Designing a minibinder for dTDP-4-dehydrorhamnose 3,5-epimerase

The target is dTDP-4-dehydrorhamnose 3,5-epimerase, an enzyme of rhamnose biosynthesis.

Target sequence: MKKIPTIFPEVWIIEPDVFKDERGFFLESYSIKKYKDVGFSWNFIQDNHSKSRKNTIRGLHFQIFPGQVKLVRCTKGQIWDIVVDIRENSPNFKKWFGIELTEENFKQILIPVGFAHGFSVLSDFAEIEYKVSSYYDPKLESGIRWNDPDIGVNWKIKNPILSNRDKIMPFLEDFLKEYKNPFG

Starting binder, 71 residues: RSRRRRRDRRGRLTPEDRALRERRARRAADLLDVLARLVSDPDHGYSPGERERGIRFLLENLADLLEELAA

Predicted structure:
């Protein structure tokens, strides 16, 4: 398994070992021992699954403290997966990183607390599966606006489909006026 | 903007300030509910370090909200 750095020291790309033959493929999409051995010691306690059609944007989402660590993979189709550093005291504050996660490249992204997460769907449909380190809590779930001009995410799509909730999320500046040092 | 008017000339909160106070009160109630679950629910799923940091964060933000509501 490969552990690949990103522009964020805390965010990692993971390439599992994939075994292919004429029938298809096999991989260990998660192994607590193998992931712990490369420094990923979080206990992932819940798995989530979604299916989204082309041009969907979901995000930018996070849970406030204590937060959630996420391990994300695309099981069908192709997504453009986005993380944004929302830690006010980070040297990378407001910077974003994007990567294609696909059913064919088997890549995963590890997203620690302090980063907002979203994705856009580039294929006709995409299915993602992701692990989280804490249970979903609607009173802790938060977000920032997908098109925040101070962040400037390039979503690689033209006519996005978003939920009503994602359309009205605050800009990052306004969110930080309501919470003091939410991620340090 | 140098300052926002919180009260009209009769001492009543403006509609904008009333809405802001209501939003902050709802947020305080939500944070209190989360805090109670973090303290009492054995299945919250956080590590001890995460739980401690979460409790500290919630208490600090509640204190800030209460100061803003008292002003």

The site consists mostly of loops, around target residues 63–67, 133–142 and 175–184. Every structure and binding effect here is inferred by computation, not observed. Each variant is compared with the parent, the best design so far. The first parent has no reliably modelled binding position.

1. Is a variant with D to Q at position 33 (first helix) and E to Y at position 50 (second helix) going to bind worse? Prediction: yes, worse. Two negative charges go, but neither design docks convincingly, so contacts cannot explain the loss.

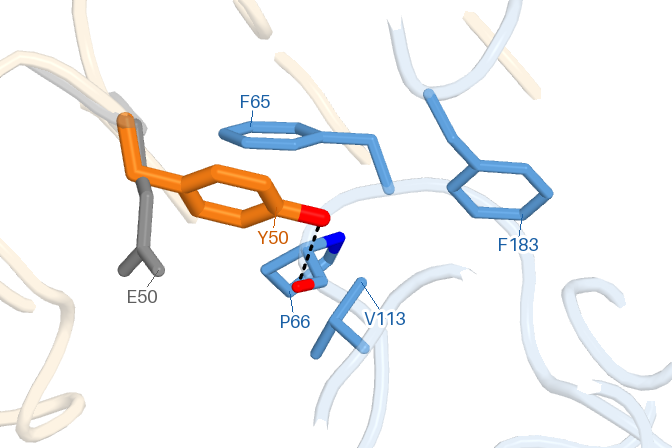
E to Y at position 50, overlaid near target F65, P66 and F183, with the old side chain gray, the new orange and target residues blue. Only one of the repeated predictions is pictured each time, with dashes for its possible hydrogen bonds; the text follows the consensus of the predictions, so the two can differ.

2. Swap H to F at position 44, R to A at position 53 and L to A at position 59: which binds more tightly, variant or parent? Prediction: neither; they look equivalent. The connecting loop gains a greasier ring and the second helix loses bulk, yet no clear interface forms.

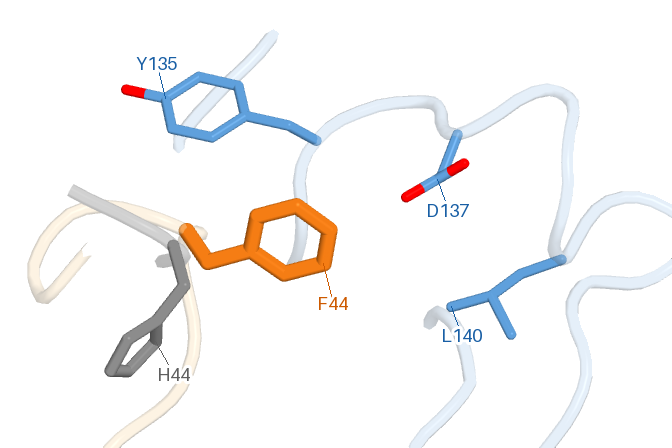
H to F at position 44, with target Y135, D137 and L140.

3. In what direction, if any, would R to K at position 24 plus R to A at position 53 move binding? Prediction: it stays about put. The first-helix swap keeps its charge, the other removes one, and placement remains uncertain.

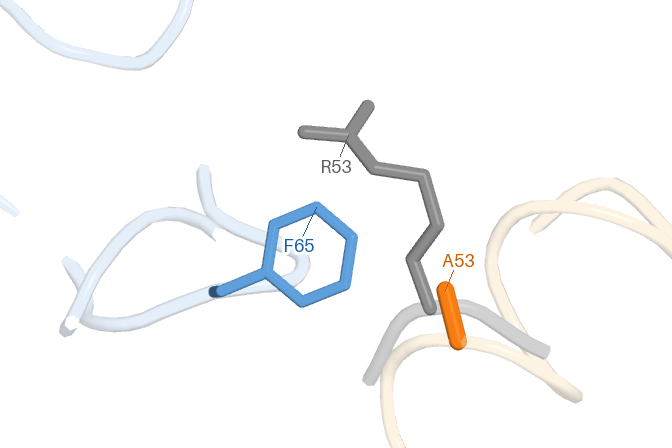
R to A at position 53, with target F65.

4. Where does a variant with R to F at position 27 and Y to F at position 46 stand? Prediction: roughly level with the parent. A first-helix charge and a loop hydroxyl disappear, but without dependable docking we learn little about either.

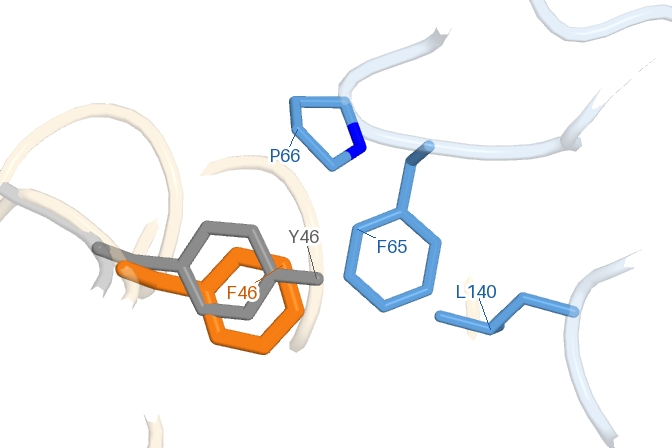
Y to F at position 46, overlaid near target F65, P66 and L140.

5. Is binding better, worse or the same with R to K at position 24, L to M at position 38 and L to A at position 59? Prediction: better. A defined interface appears, with M38 of the first helix against target P66, while K24 and A59 make no consistent contact. Flexible methionine may fit the proline ring well, though no swap is tested alone. All three carry forward.

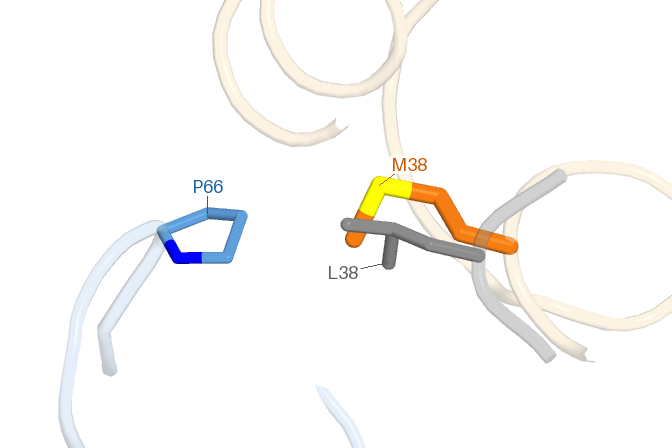
L to M at position 38, with target P66.

6. Do L to I at position 20, L to A at position 31 and Y to R at position 46 loosen the binder's hold? Prediction: yes, greatly. In the parent, L20 rests on target E178, L31 grazes target Y179, and Y46 lies against target P66 and S134. The variant has no trustworthy placement, perhaps because these nonpolar contacts are disturbed together.

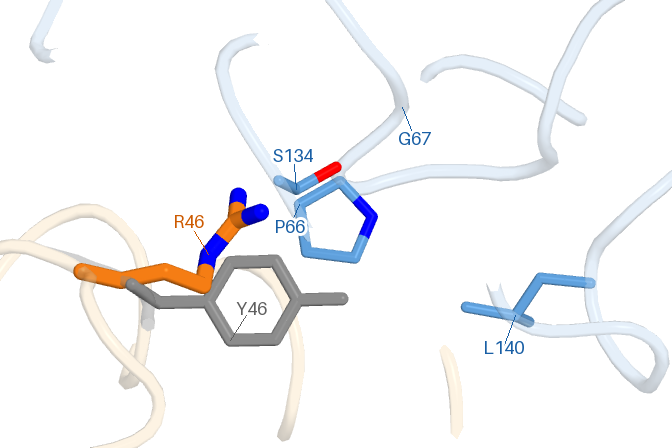
Y to R at position 46, overlaid near target P66, G67 and S134.

7. Will Y to L at position 46 alone bind worse? Prediction: yes, worse. The docking becomes unreliable. Leucine is still hydrophobic, so the tyrosine's flat ring or hydroxyl probably matters beside target P66 and S134.

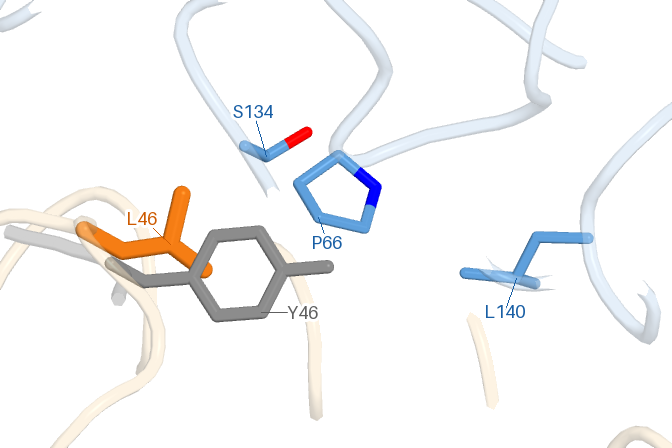
Y to L at position 46, with target P66, S134 and L140.

8. Which binds more tightly, the parent or a variant with D to E at position 30 and M to Q at position 38? Prediction: the parent. Its D30 meets target K139 and its M38 meets target P66, whereas the variant finds no settled position. Polar glutamine may suit proline poorly, but the longer acid could also be responsible.

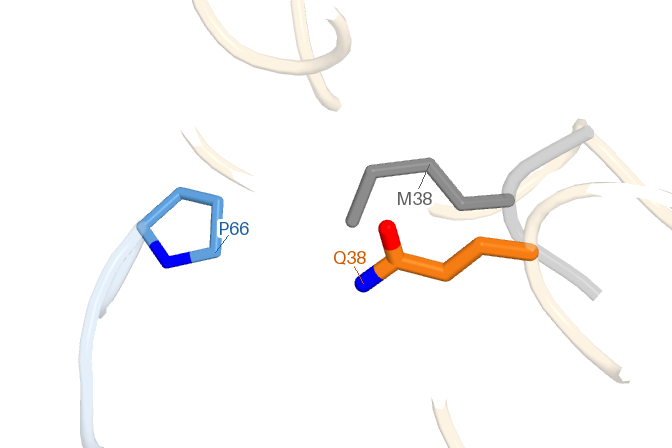
M to Q at position 38, with target P66.

9. Which way would P to G at position 42 and N to R at position 61 move binding? Prediction: upward. In the second helix, N61 only brushes target Y179 and K180, while the longer R61 lies against Y179. Loop position 42 makes no regular contact either way, though glycine may relax the backbone. Binder L20, R23 and K24 gain contacts at target K177 or E178; binder R27 loses a hydrogen bond to the E178 backbone, and binder F57 leaves target I64. Both swaps are kept, and the credit cannot be divided.

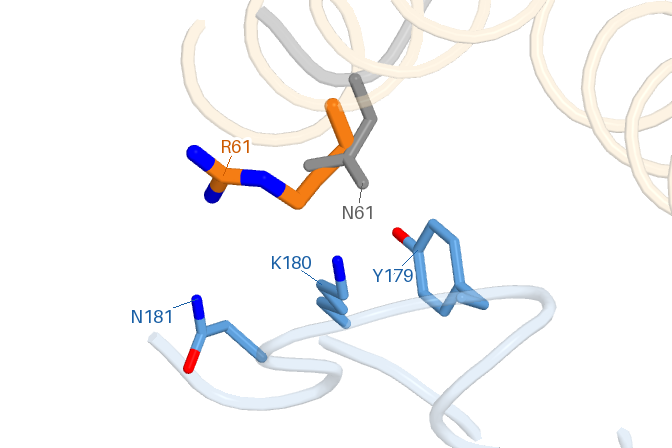
N to R at position 61, with target Y179, K180 and N181.

10. Where do R to N at position 27, R to M at position 37 and E to L at position 68 leave the variant? Prediction: far behind the parent, with no credible docking. Binder R27 and R37 had salt bridges to target E178 and D137, and E68 sat at the edge of target K180. Neutralizing all three plausibly strips away charge pairing.

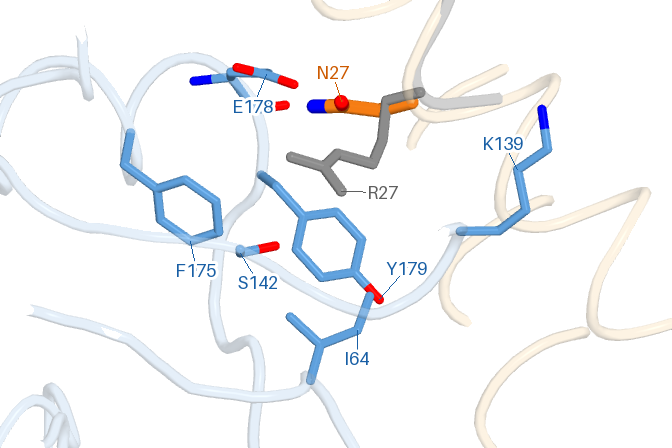
R to N at position 27, overlaid near target E178 and Y179.

11. With L to D at position 20, D to W at position 33 and G to N at position 45, is binding better, worse or the same? Prediction: much worse, and the interface is no longer defined. Aspartate may be repelled where L20 met target K177 and E178. The other swaps add bulk where the parent lightly touches target K139 and, through G45, target I45, S133 and Y135.

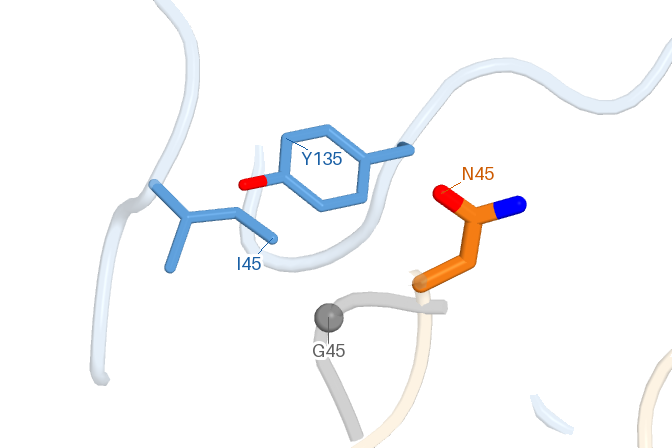
G to N at position 45, overlaid near target I45 and Y135.

12. Does M to V at position 38 reduce the hold? Prediction: yes, it does. Valine meets target F65 instead of P66. Despite gains at binder L58 and E68, binder Y46 loses target S134, and binder F57 loses target P182 and G184. The short, branched side chain seems to reseat the binder less favorably.

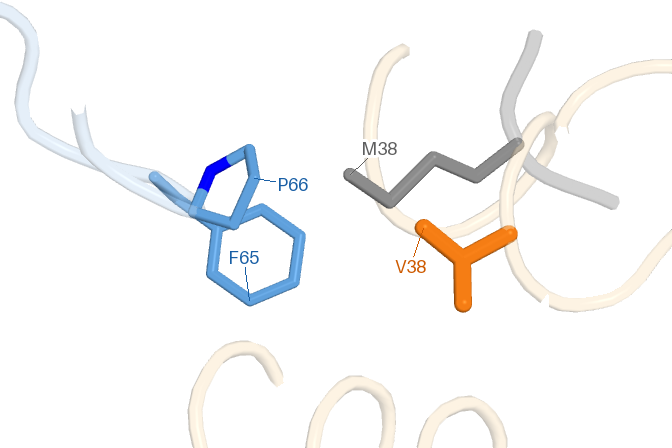
M to V at position 38, with target F65 and P66.

13. Are L to D at position 20, M to P at position 38 and Y to D at position 46 going to worsen binding? Prediction: yes, severely. No dependable complex remains. Acids replace side chains that met target K177, E178, P66 and S134, and proline may distort the helix where methionine reached P66.

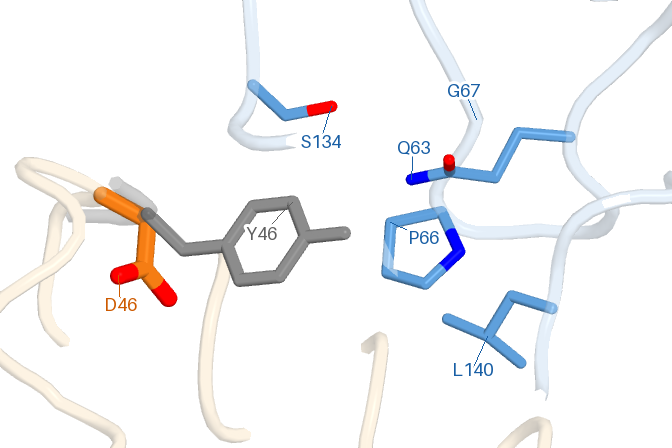
Y to D at position 46, overlaid near target P66, G67 and S134.

14. Compare the parent with H to F at position 44, now by itself: which binds more tightly? Prediction: the variant, which becomes the parent. Histidine skims target S134 and Y135; phenylalanine settles against target D137 and L140, and its backbone hydrogen-bonds to that of Y135. The nonpolar ring probably seats the loop. Binder Y46 gains a hydrogen bond to the target G67 backbone and binder E68 a salt bridge to target K180, although binder K24 also approaches that like charge. The same swap brought no gain in variant 2, with other swaps and no established interface.

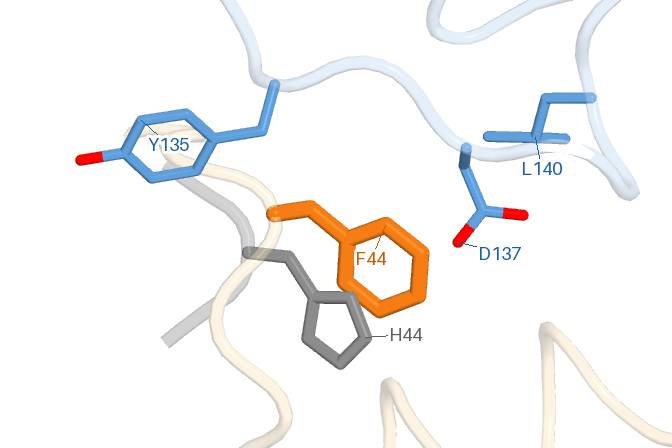
H to F at position 44, with target Y135, D137 and L140.

15. How would E to Y at position 50 with L to E at position 65 shift binding? Prediction: sharply downward, leaving the placement uncertain. These second-helix residues had only marginal contacts, E50 with target P66 and L65 with target E178. The new acid might repel E178, but such slight contacts explain little.

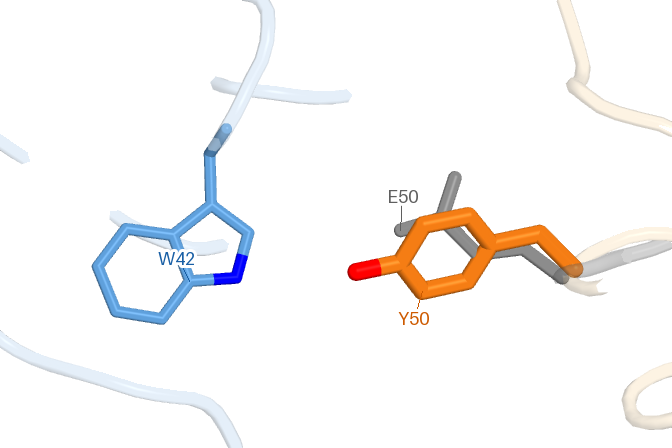
E to Y at position 50, overlaid near target W42.

16. Where does a variant with D to N at position 33 and Y to I at position 46 stand? Prediction: behind the parent. N33 still touches target K139. I46 keeps target P66 but loses S134 and the hydrogen bond to G67, while binder M38 and F44 lose target P66 and D137, respectively. This fits a role for tyrosine, though the lost charge may contribute.

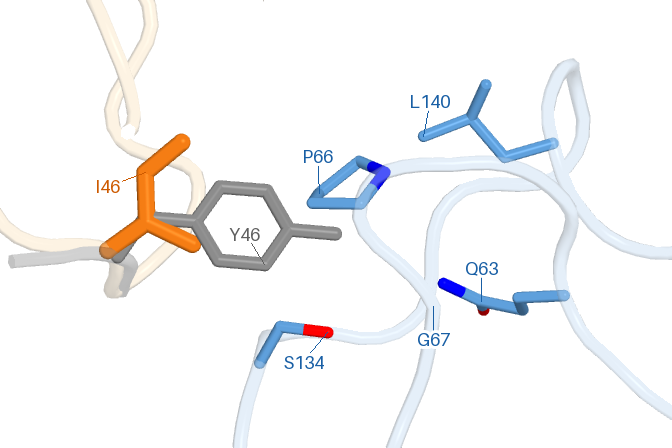
Y to I at position 46, with target P66, G67 and S134.

17. Is F to I at position 57 better, worse or the same for binding? Prediction: worse. The second-helix phenylalanine spans target F65, P182, F183 and G184; isoleucine reaches only F65, apparently lacking the breadth for this patch. Binder R53 and R61 gain contacts, but binder E68 loses its salt bridge.

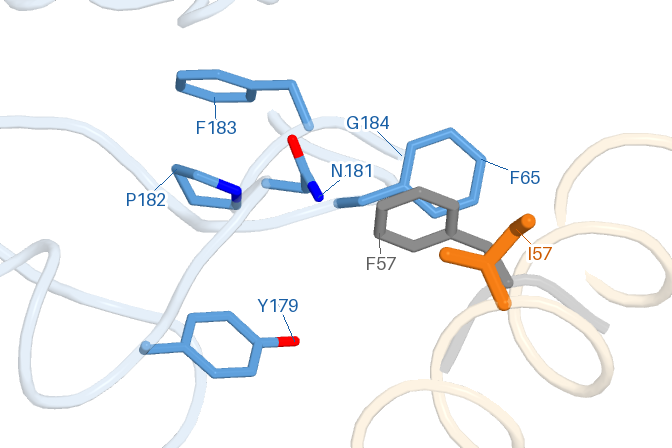
F to I at position 57, with target F65, P182, F183 and G184.

18. Does R to W at position 61 weaken the hold? Prediction: yes, greatly. Tryptophan keeps target Y179 and adds target I64 and a hydrogen bond to the target E178 backbone. Yet binder L31 loses Y179 and binder M38 loses target P66, suggesting that the bulky ring displaces the first helix.

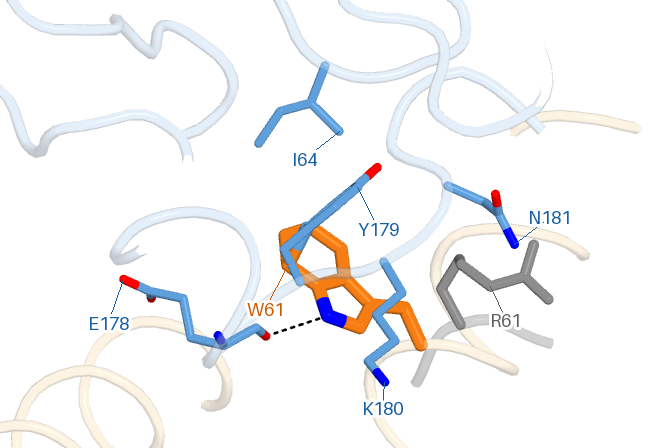
R to W at position 61, with target I64, E178 and Y179.

The best design is variant 14, carrying K24, M38, G42, F44, A59 and R61. It is predicted to bind far better than the start, through a confidently modelled interface.

Final sequence: RSRRRRRDRRGRLTPEDRALRERKARRAADLLDVLARMVSDGDFGYSPGERERGIRFLAERLADLLEELAA

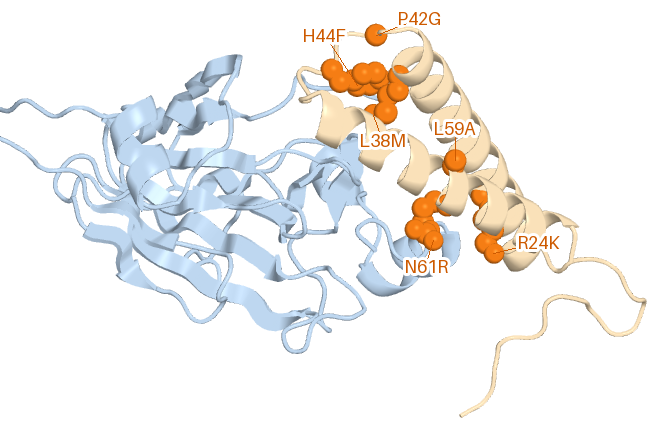
The final complex, with target pale blue, binder pale orange and side chains that differ from the start as orange spheres.

What does this target want? The predictions favor a long, flexible, nonpolar M38 against target P66, and three aromatic binder residues: F44 at target D137 and L140, Y46 at target P66 and G67, and F57 across target F65 and P182–G184. Binder L20 rests on target K177 and E178, while binder L31 and the slender R61 meet target Y179. Complementary charges complete the model, though none of these pairs is tested alone: binder R23 and R27 with target E178, binder D30 with target K139, binder R37 with target D137, and binder E68 with target K180.

The predictions disfavor aliphatic replacements at binder positions 46 and 57, valine at 38 and tryptophan at 61. Less certainly, because the swaps came in groups, they argue against an acid at 20, glutamine or proline at 38, a charge at 46, and removing the salt-bridging arginines.